Researcher: The target is an ArsR family transcriptional regulator from the Terrabacteria group: MDTTTFSALSEPTRLRIVELLLDGSLTVGDIADRLHIRQPQASKHLRTLLESGLVEVQAAANRRHYKLRPEPLQAMDAWLDDYRKMWEGRYDKLDDYLQQLKEREHQQNDNLGGMSSGEQNDV

The starting nanobody, numbered sequentially, is: QVQLVESGGGLAKPGGSLRLSCVATGTLRNVISMGWYRQAPGKDRELVAEIFGLGRIYYADSVKGRFTISRDDAKNAVYLQMSDLKSEDTAVYYCNIRTFWETPDGLKDFQYWGQGTRVTVSS

Structure prediction before any mutation:
């Protein structure tokens, strides 16, 4: 687990910046306007996000766009997925048992309901 | 003005180790990340490992557990310790350093590339 992500996001303004970027890239001006802060404040937070590896800068025409890097979010998702799999393992044992009961009923029904009359030839 | 000087490449046997070094000449400011890319014959250049200014580290899946990236800020240096080398690690390895510079329109990034150091892994 990489604590750099959590440290960078522990500041409320940086968390809000990341949330804004979930939908796509934005300029520093866009970020400042949406958060109702001045551009120097937004730039300071973006510097920290750049240095943490959470965002990247992309030149587009005469402006700089900031977007989330996918790798840190993918790592966080994988970390959470390990915990989710631990919980799902408890439920999977129950589901396996219930599926086995269904398979017994399905196989039993197939033996009784094997009346596929589709072999009736009219010609 | 900034030049990256790579060293430490060469021949290795499978299972062996090499340590790549990259030292920046001149003055580096506002470092986003330092990293290593590689390009095998007939393949596109790929990111191998990257270490960010605030300490986040990324490894490609193919090298996780075998390679270790580190940096020495006093020397403006980045290192790649390669262990348990395999034939598929044969490539030219390139040092990359990303920096930023503040402009009135936000942060502008720059990349510096080394000339490459060849790593060959063969029995």
């Amino acid at each position: 687990m990489d604590t750099t992500t959590f440290s960078a996001l522990s500041e409320p303004t940086r968390l809000r910046i990341v949330e804004l970027l979930l939908d796509g890239s934005l300029t520093v001006g866009d970020i400042a306007d949406r958060l109702h802060i001045r551009q120097p404040q937004a730039s300071k937070h973006l510097r920290t996000l750049l240095e943490s590896g959470l965002v990247e800068v992309q030149a587009a025409a005469n402006r700089r766009h900031y977007k989330l890097r996918p790798e840190p979010l993918q790592a966080m998702d994988a970390w959470l997925d390990d915990y989710r799999k631990m919980w799902e393992g408890r439920y999977d044992k129950l589901d396996d048992y219930l599926q086995q009961l269904k398979e017994r009923e399905h196989q039993q029904n197939d033996n009784l309901g094997g009346m596929s009359s589709g072999e009736q030839n009219d010609v | 003005q900034v030049q990256l000087v790579e060293s430490g490449g060469g021949l290795a046997k499978p299972g062996g180790s090499l340590r790549l070094s990259c030292v920046a000449t001149g003055t580096l400011r506002n470092v986003i990340s330092m990293g290593w890319y590689r390009q095998a014959p007939g393949k596109d250049r790929e990111l191998v490992a990257e270490i960010f200014g605030l300490g986040r580290i990324y490894y490609a899946d193919s090298v996780k557990g075998r390679f270790t990236i580190s940096r020495d800020d006093a020397k403006n240096a980045v290192y790649l310790q390669m262990s348990d080398l395999k034939s598929e690690d044969t490539a030219v390895y390139y040092c990359n350093i990303r920096t930023f510079w503040e402009t009135p329109d936000g942060l502008k990034d720059f990349q510096y590339w080394g000339q490459g150091t060849r790593v060959t892994v063969s029995s």

Modeller: All structures and outcomes here come from prediction, and no affinities are measured.

Researcher: Does R56V, in the binder's CDR2, strengthen its hold on the target?

Modeller: No, predicted binding stays roughly where it was. Arginine forms a salt bridge with target D2 and hydrogen bonds to T5 and the S52 backbone. Valine trades these for packing against T4 and S52, so the charge seems dispensable. We keep the parent.

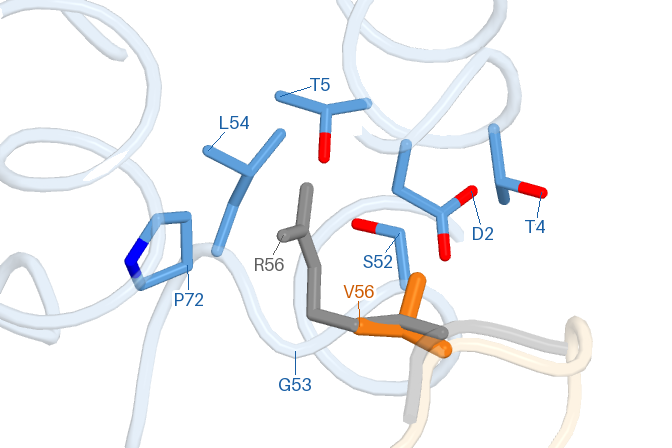
R56V near target D2, T4, T5 and S52, with the old side chain gray, the new one orange and target residues blue. In every panel, a dashed line is a polar contact in that particular model; a bond that most other predictions lack is treated as absent in the text.

Researcher: Weaker or stronger: the binder with R56N?

Modeller: Stronger, as predicted. Asparagine gives up the salt bridge but retains both hydrogen bonds and rests against target T4, while binder L54 gains a backbone hydrogen bond to T4. A compact polar group may fit better here. This becomes the parent.

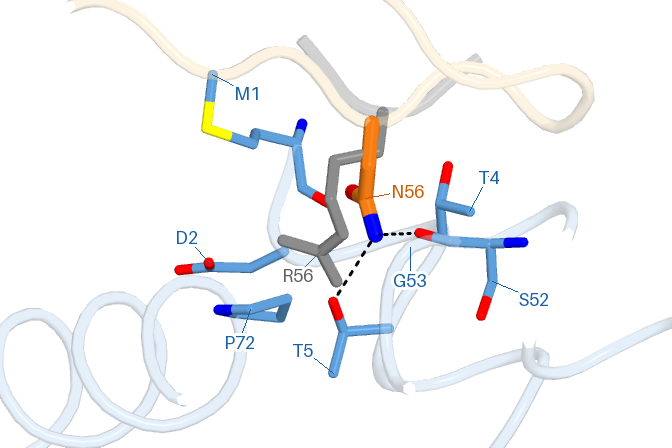
R56N beside target D2, T4, T5 and S52.

Researcher: What verdict would you give Y58N/F100Y?

Modeller: Favourable; predicted binding goes up. Position 58 still touches target E71. In CDR3, tyrosine preserves the ring's contact with target R47 and E51 and adds a hydrogen bond to E51. Binder E50 and E102 also gain salt bridges to target R69 and R47, respectively. Neither mutation can take sole credit, and both carry forward.

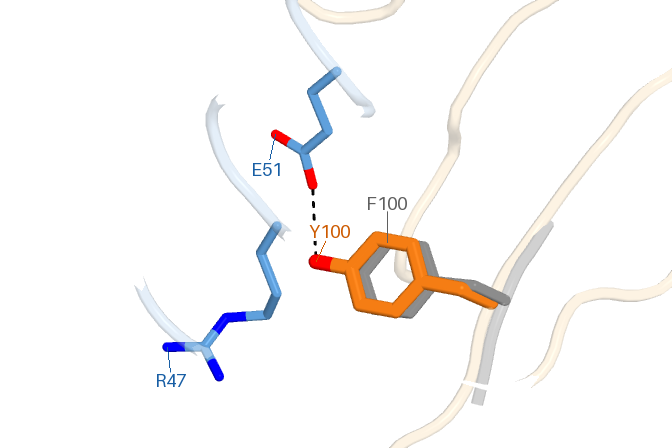
F100Y with target R47 and E51.

Researcher: Does I57L/L107F tighten the hold?

Modeller: No, predicted binding gets weaker. Position 57 only grazes target D2 either way. In CDR3, L107 lies against target L46, R47 and L50; phenylalanine also reaches S43 and Y66 but loses the backbone hydrogen bond to Y66. That loss may matter, though the mutations' effects can't be separated. The parent stays.

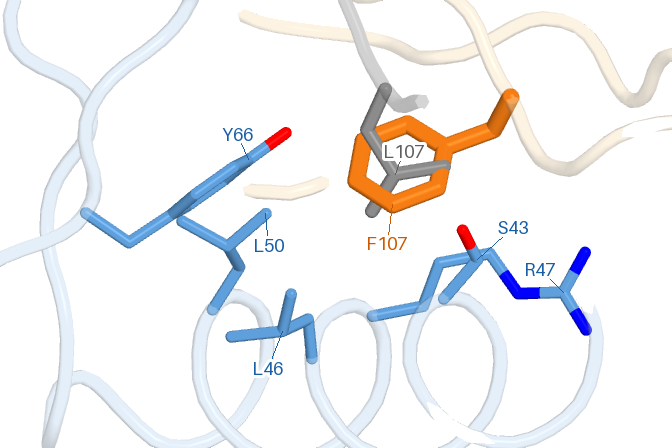
L107F among target S43, L46, R47, L50 and Y66.

Researcher: Is the binder weaker or stronger with L54Q?

Modeller: Weaker in the prediction. Glutamine keeps leucine's backbone pairing with target E51 and adds another hydrogen bond to it, but the backbone bond to T4 goes. Binder N56 also loses its bond to target T5, and binder D109 its salt bridge to target R64. Those losses probably outweigh the gain, so we keep leucine.

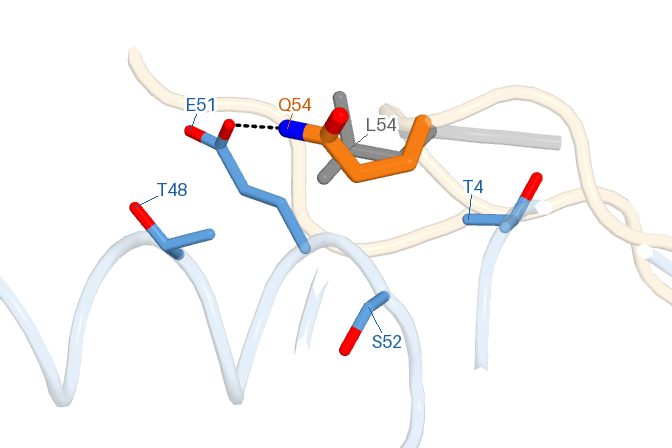
L54Q near target T4, E51 and S52.

Researcher: How would you judge F52D/L107Y?

Modeller: Very unfavourable; predicted binding falls sharply. In the parent, CDR2's F52 rests on target S52, G53 and R69, while L107 meets the patch around target L46 and L50. The mutant has no reliable placement, so I can't describe new contacts or divide the blame.

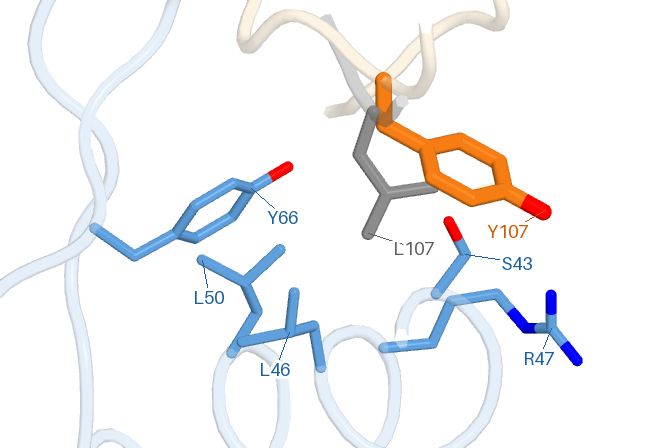
L107Y laid onto the parent's pose, near target L46, R47, L50 and Y66.

Researcher: Does F52A alone strengthen binding?

Modeller: No, it is predicted to be much weaker, again without a dependable pose. Alanine removes the ring covering target S52, G53 and R69, which suggests that this packing anchors the interface.

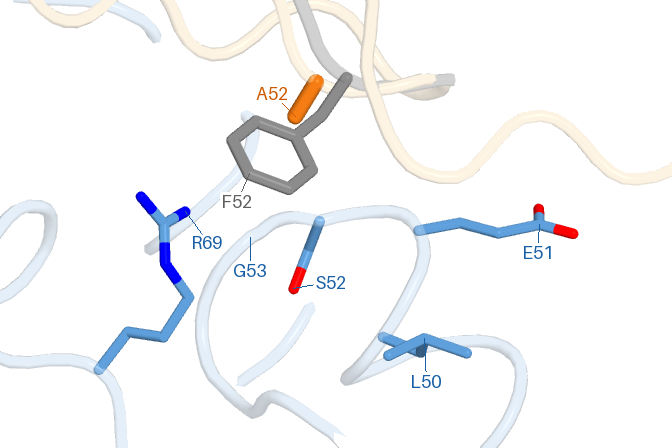
F52A beside target S52, G53 and R69.

Researcher: Weaker or stronger with N56I?

Modeller: Much weaker, by prediction. Isoleucine touches target D2, T4 and S52 but cannot make asparagine's side-chain hydrogen bonds, and the links to T5 and the S52 backbone vanish. Binder L107 gains contact with target Y66. Valine lost the same bonds at little cost relative to arginine, so they may not explain the whole drop. Asparagine stays.

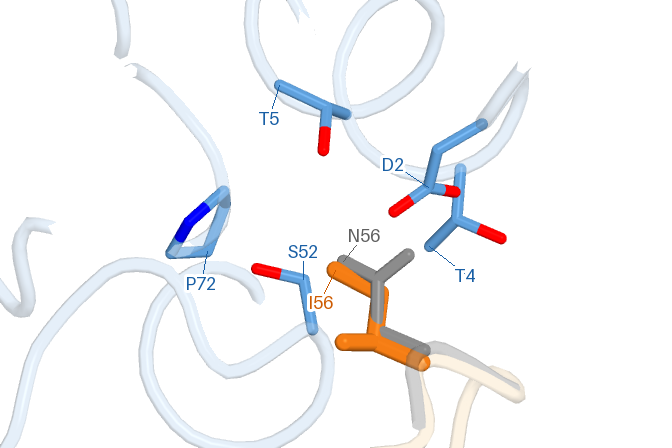
N56I with target D2, T4, T5 and S52.

Researcher: What is your verdict on G106D, in CDR3?

Modeller: Very favourable; predicted binding rises greatly. Glycine only brushes target V28, S43 and Y66. Aspartate packs against V28, hydrogen bonds to Y66 and bonds to S43 through its backbone. Binder L107 now leans on Y66, giving up its backbone bond there and its contacts with target L46 and R47. Replacing flexible glycine with a hydrogen-bond acceptor plausibly secures the loop. This is the new parent.

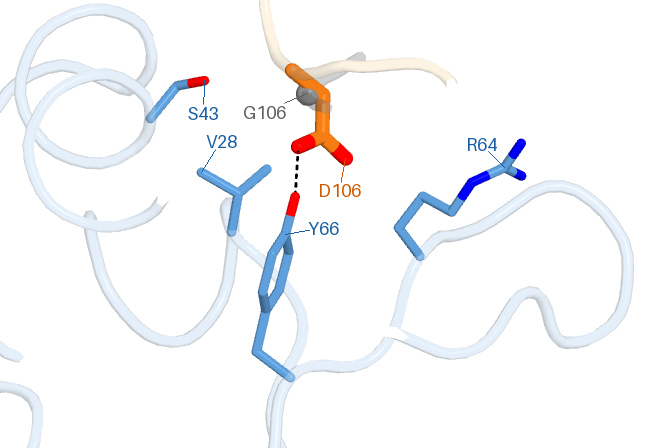
G106D among target V28, S43, R64 and Y66.

Researcher: Does E102I improve the grip?

Modeller: No, predicted binding gets far weaker. Isoleucine still touches target R47 but cannot reproduce glutamate's salt bridge. Binder D106 picks up packing with target R64 and Y66 while losing its backbone bond to S43. The charge pair appears important, and we retain glutamate.

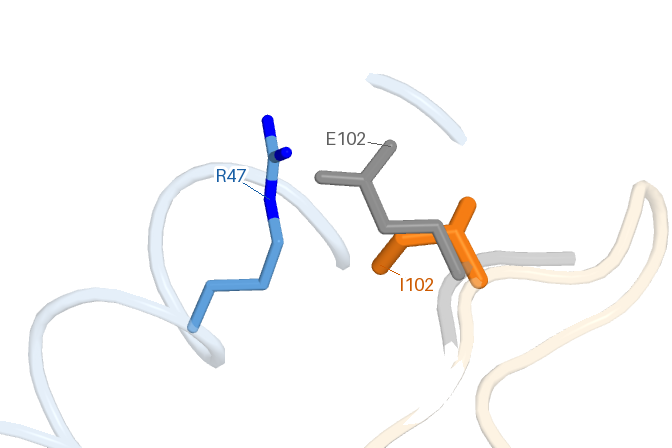
E102I next to target R47.

Researcher: Is F52N weaker or stronger?

Modeller: Far weaker in the model, with no convincing bound arrangement. A small polar amide apparently cannot replace the broad ring lying against target S52, G53 and R69.

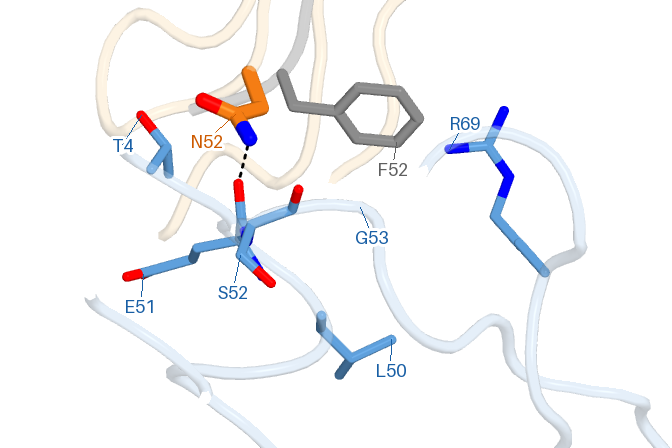
F52N near target S52, G53 and R69.

Researcher: How do you rate I32K/D106Y?

Modeller: Very unfavourable; predicted binding drops steeply and the pose is uncertain. Lysine puts a charge where CDR1's I32 meets hydrophobic target L50, and tyrosine puts a bulky ring where D106 bonds to target S43 and Y66. Either could be responsible, and neither carries forward.

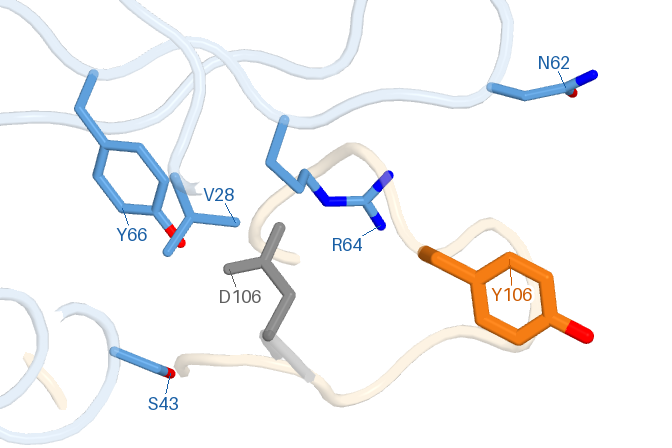
D106Y superimposed on the parent's pose, near target V28, S43 and Y66.

Researcher: Does F52K strengthen the hold?

Modeller: No, modelled binding is much weaker, and the binder can't be placed with confidence. Lysine might be repelled by target R69, but alanine and asparagine also fare badly, so losing phenylalanine's fit is the simpler inference.

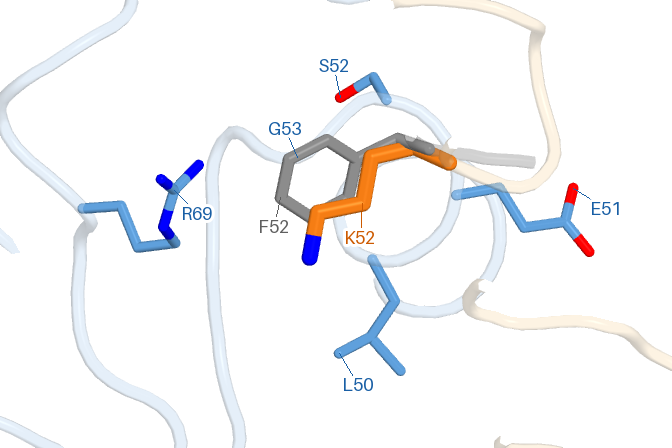
F52K beside target S52, G53 and R69.

Researcher: Weaker or stronger: Y100W/L107I?

Modeller: Predicted to be much weaker. Tryptophan keeps tyrosine's packing on target R47 and E51 and a hydrogen bond to E51. Position 107 moves from target Y66 to S43, L46, R47 and L50. Binder D106 gains contact with target R64 but loses its backbone bond to S43, and binder N58 leaves target E71. The rearrangement may be costly, but I can't pin it on one mutation. The parent stands.

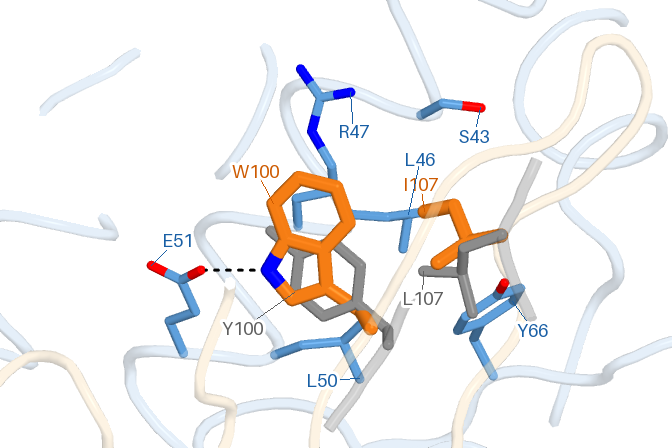
Y100W/L107I with target S43, L46, R47, L50, E51 and Y66.

Researcher: What verdict does N58D get?

Modeller: Unfavourable; predicted binding goes down. Like asparagine, aspartate touches target E71, but now two negative charges sit together. It gains a salt bridge to target R69 while binder E50 loses its own, and binder D106 loses its backbone bond to target S43. The mutant seems to swap one bridge for another while adding repulsion, so asparagine stays.

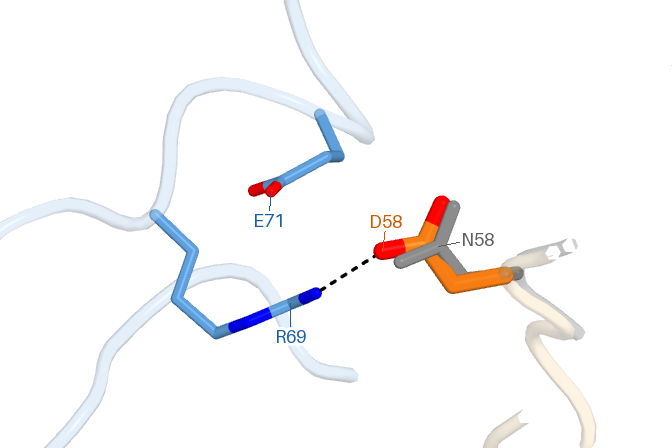
N58D near target R69 and E71.

Researcher: Does F52W/D105R strengthen binding?

Modeller: No, predicted binding is far weaker, without a trustworthy pose. Tryptophan enlarges the ring facing target S52, G53 and R69, while arginine reverses the charge at a CDR3 position that only skims target V28, Q39 and S43. Crowding at 52 is plausible, but this pair doesn't isolate it.

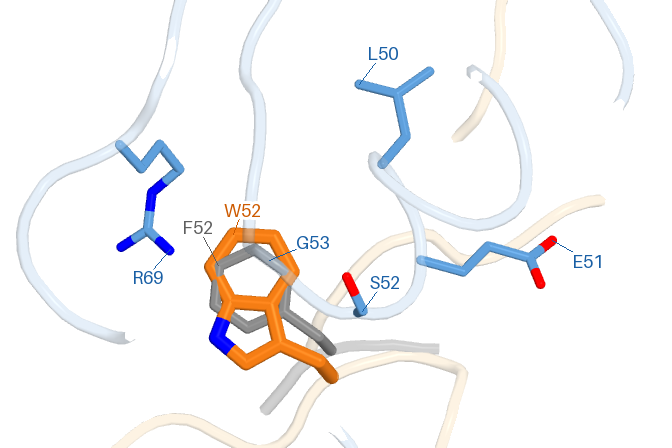
F52W with target S52, G53 and R69.

Researcher: Which design comes out best overall?

Modeller: R56N/Y58N/F100Y/G106D, which has a confidently modelled interface and is predicted to bind far better than the start: QVQLVESGGGLAKPGGSLRLSCVATGTLRNVISMGWYRQAPGKDRELVAEIFGLGNINYADSVKGRFTISRDDAKNAVYLQMSDLKSEDTAVYYCNIRTYWETPDDLKDFQYWGQGTRVTVSS

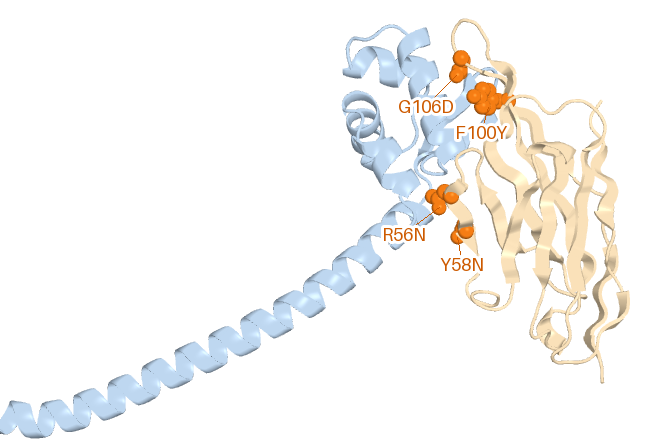
The whole final complex, with the target pale blue, the binder pale orange and side chains that differ from the start as orange spheres.

Researcher: What does this target want from a binder?

Modeller: In CDR2, the predictions favour phenylalanine at 52 against target S52, G53 and R69, with the backbone of binder G53 and L54 pairing with target E51. They prefer leucine to glutamine at 54, compact polar asparagine at 56, and neutral asparagine at 58, leaving binder E50 to pair with target R69.

In CDR3, they favour an acid at 102 for target R47 and aspartate at 106 for target V28, S43 and Y66. Y100, hydrogen bonded to target E51, and hydrophobic I32 and L107 belong to the best design, though their positions change only in paired mutants.

The predictions argue against replacing F52, putting isoleucine at 56 or 102, or placing an acid beside target E71. An extra contact offers little when established ones are lost elsewhere.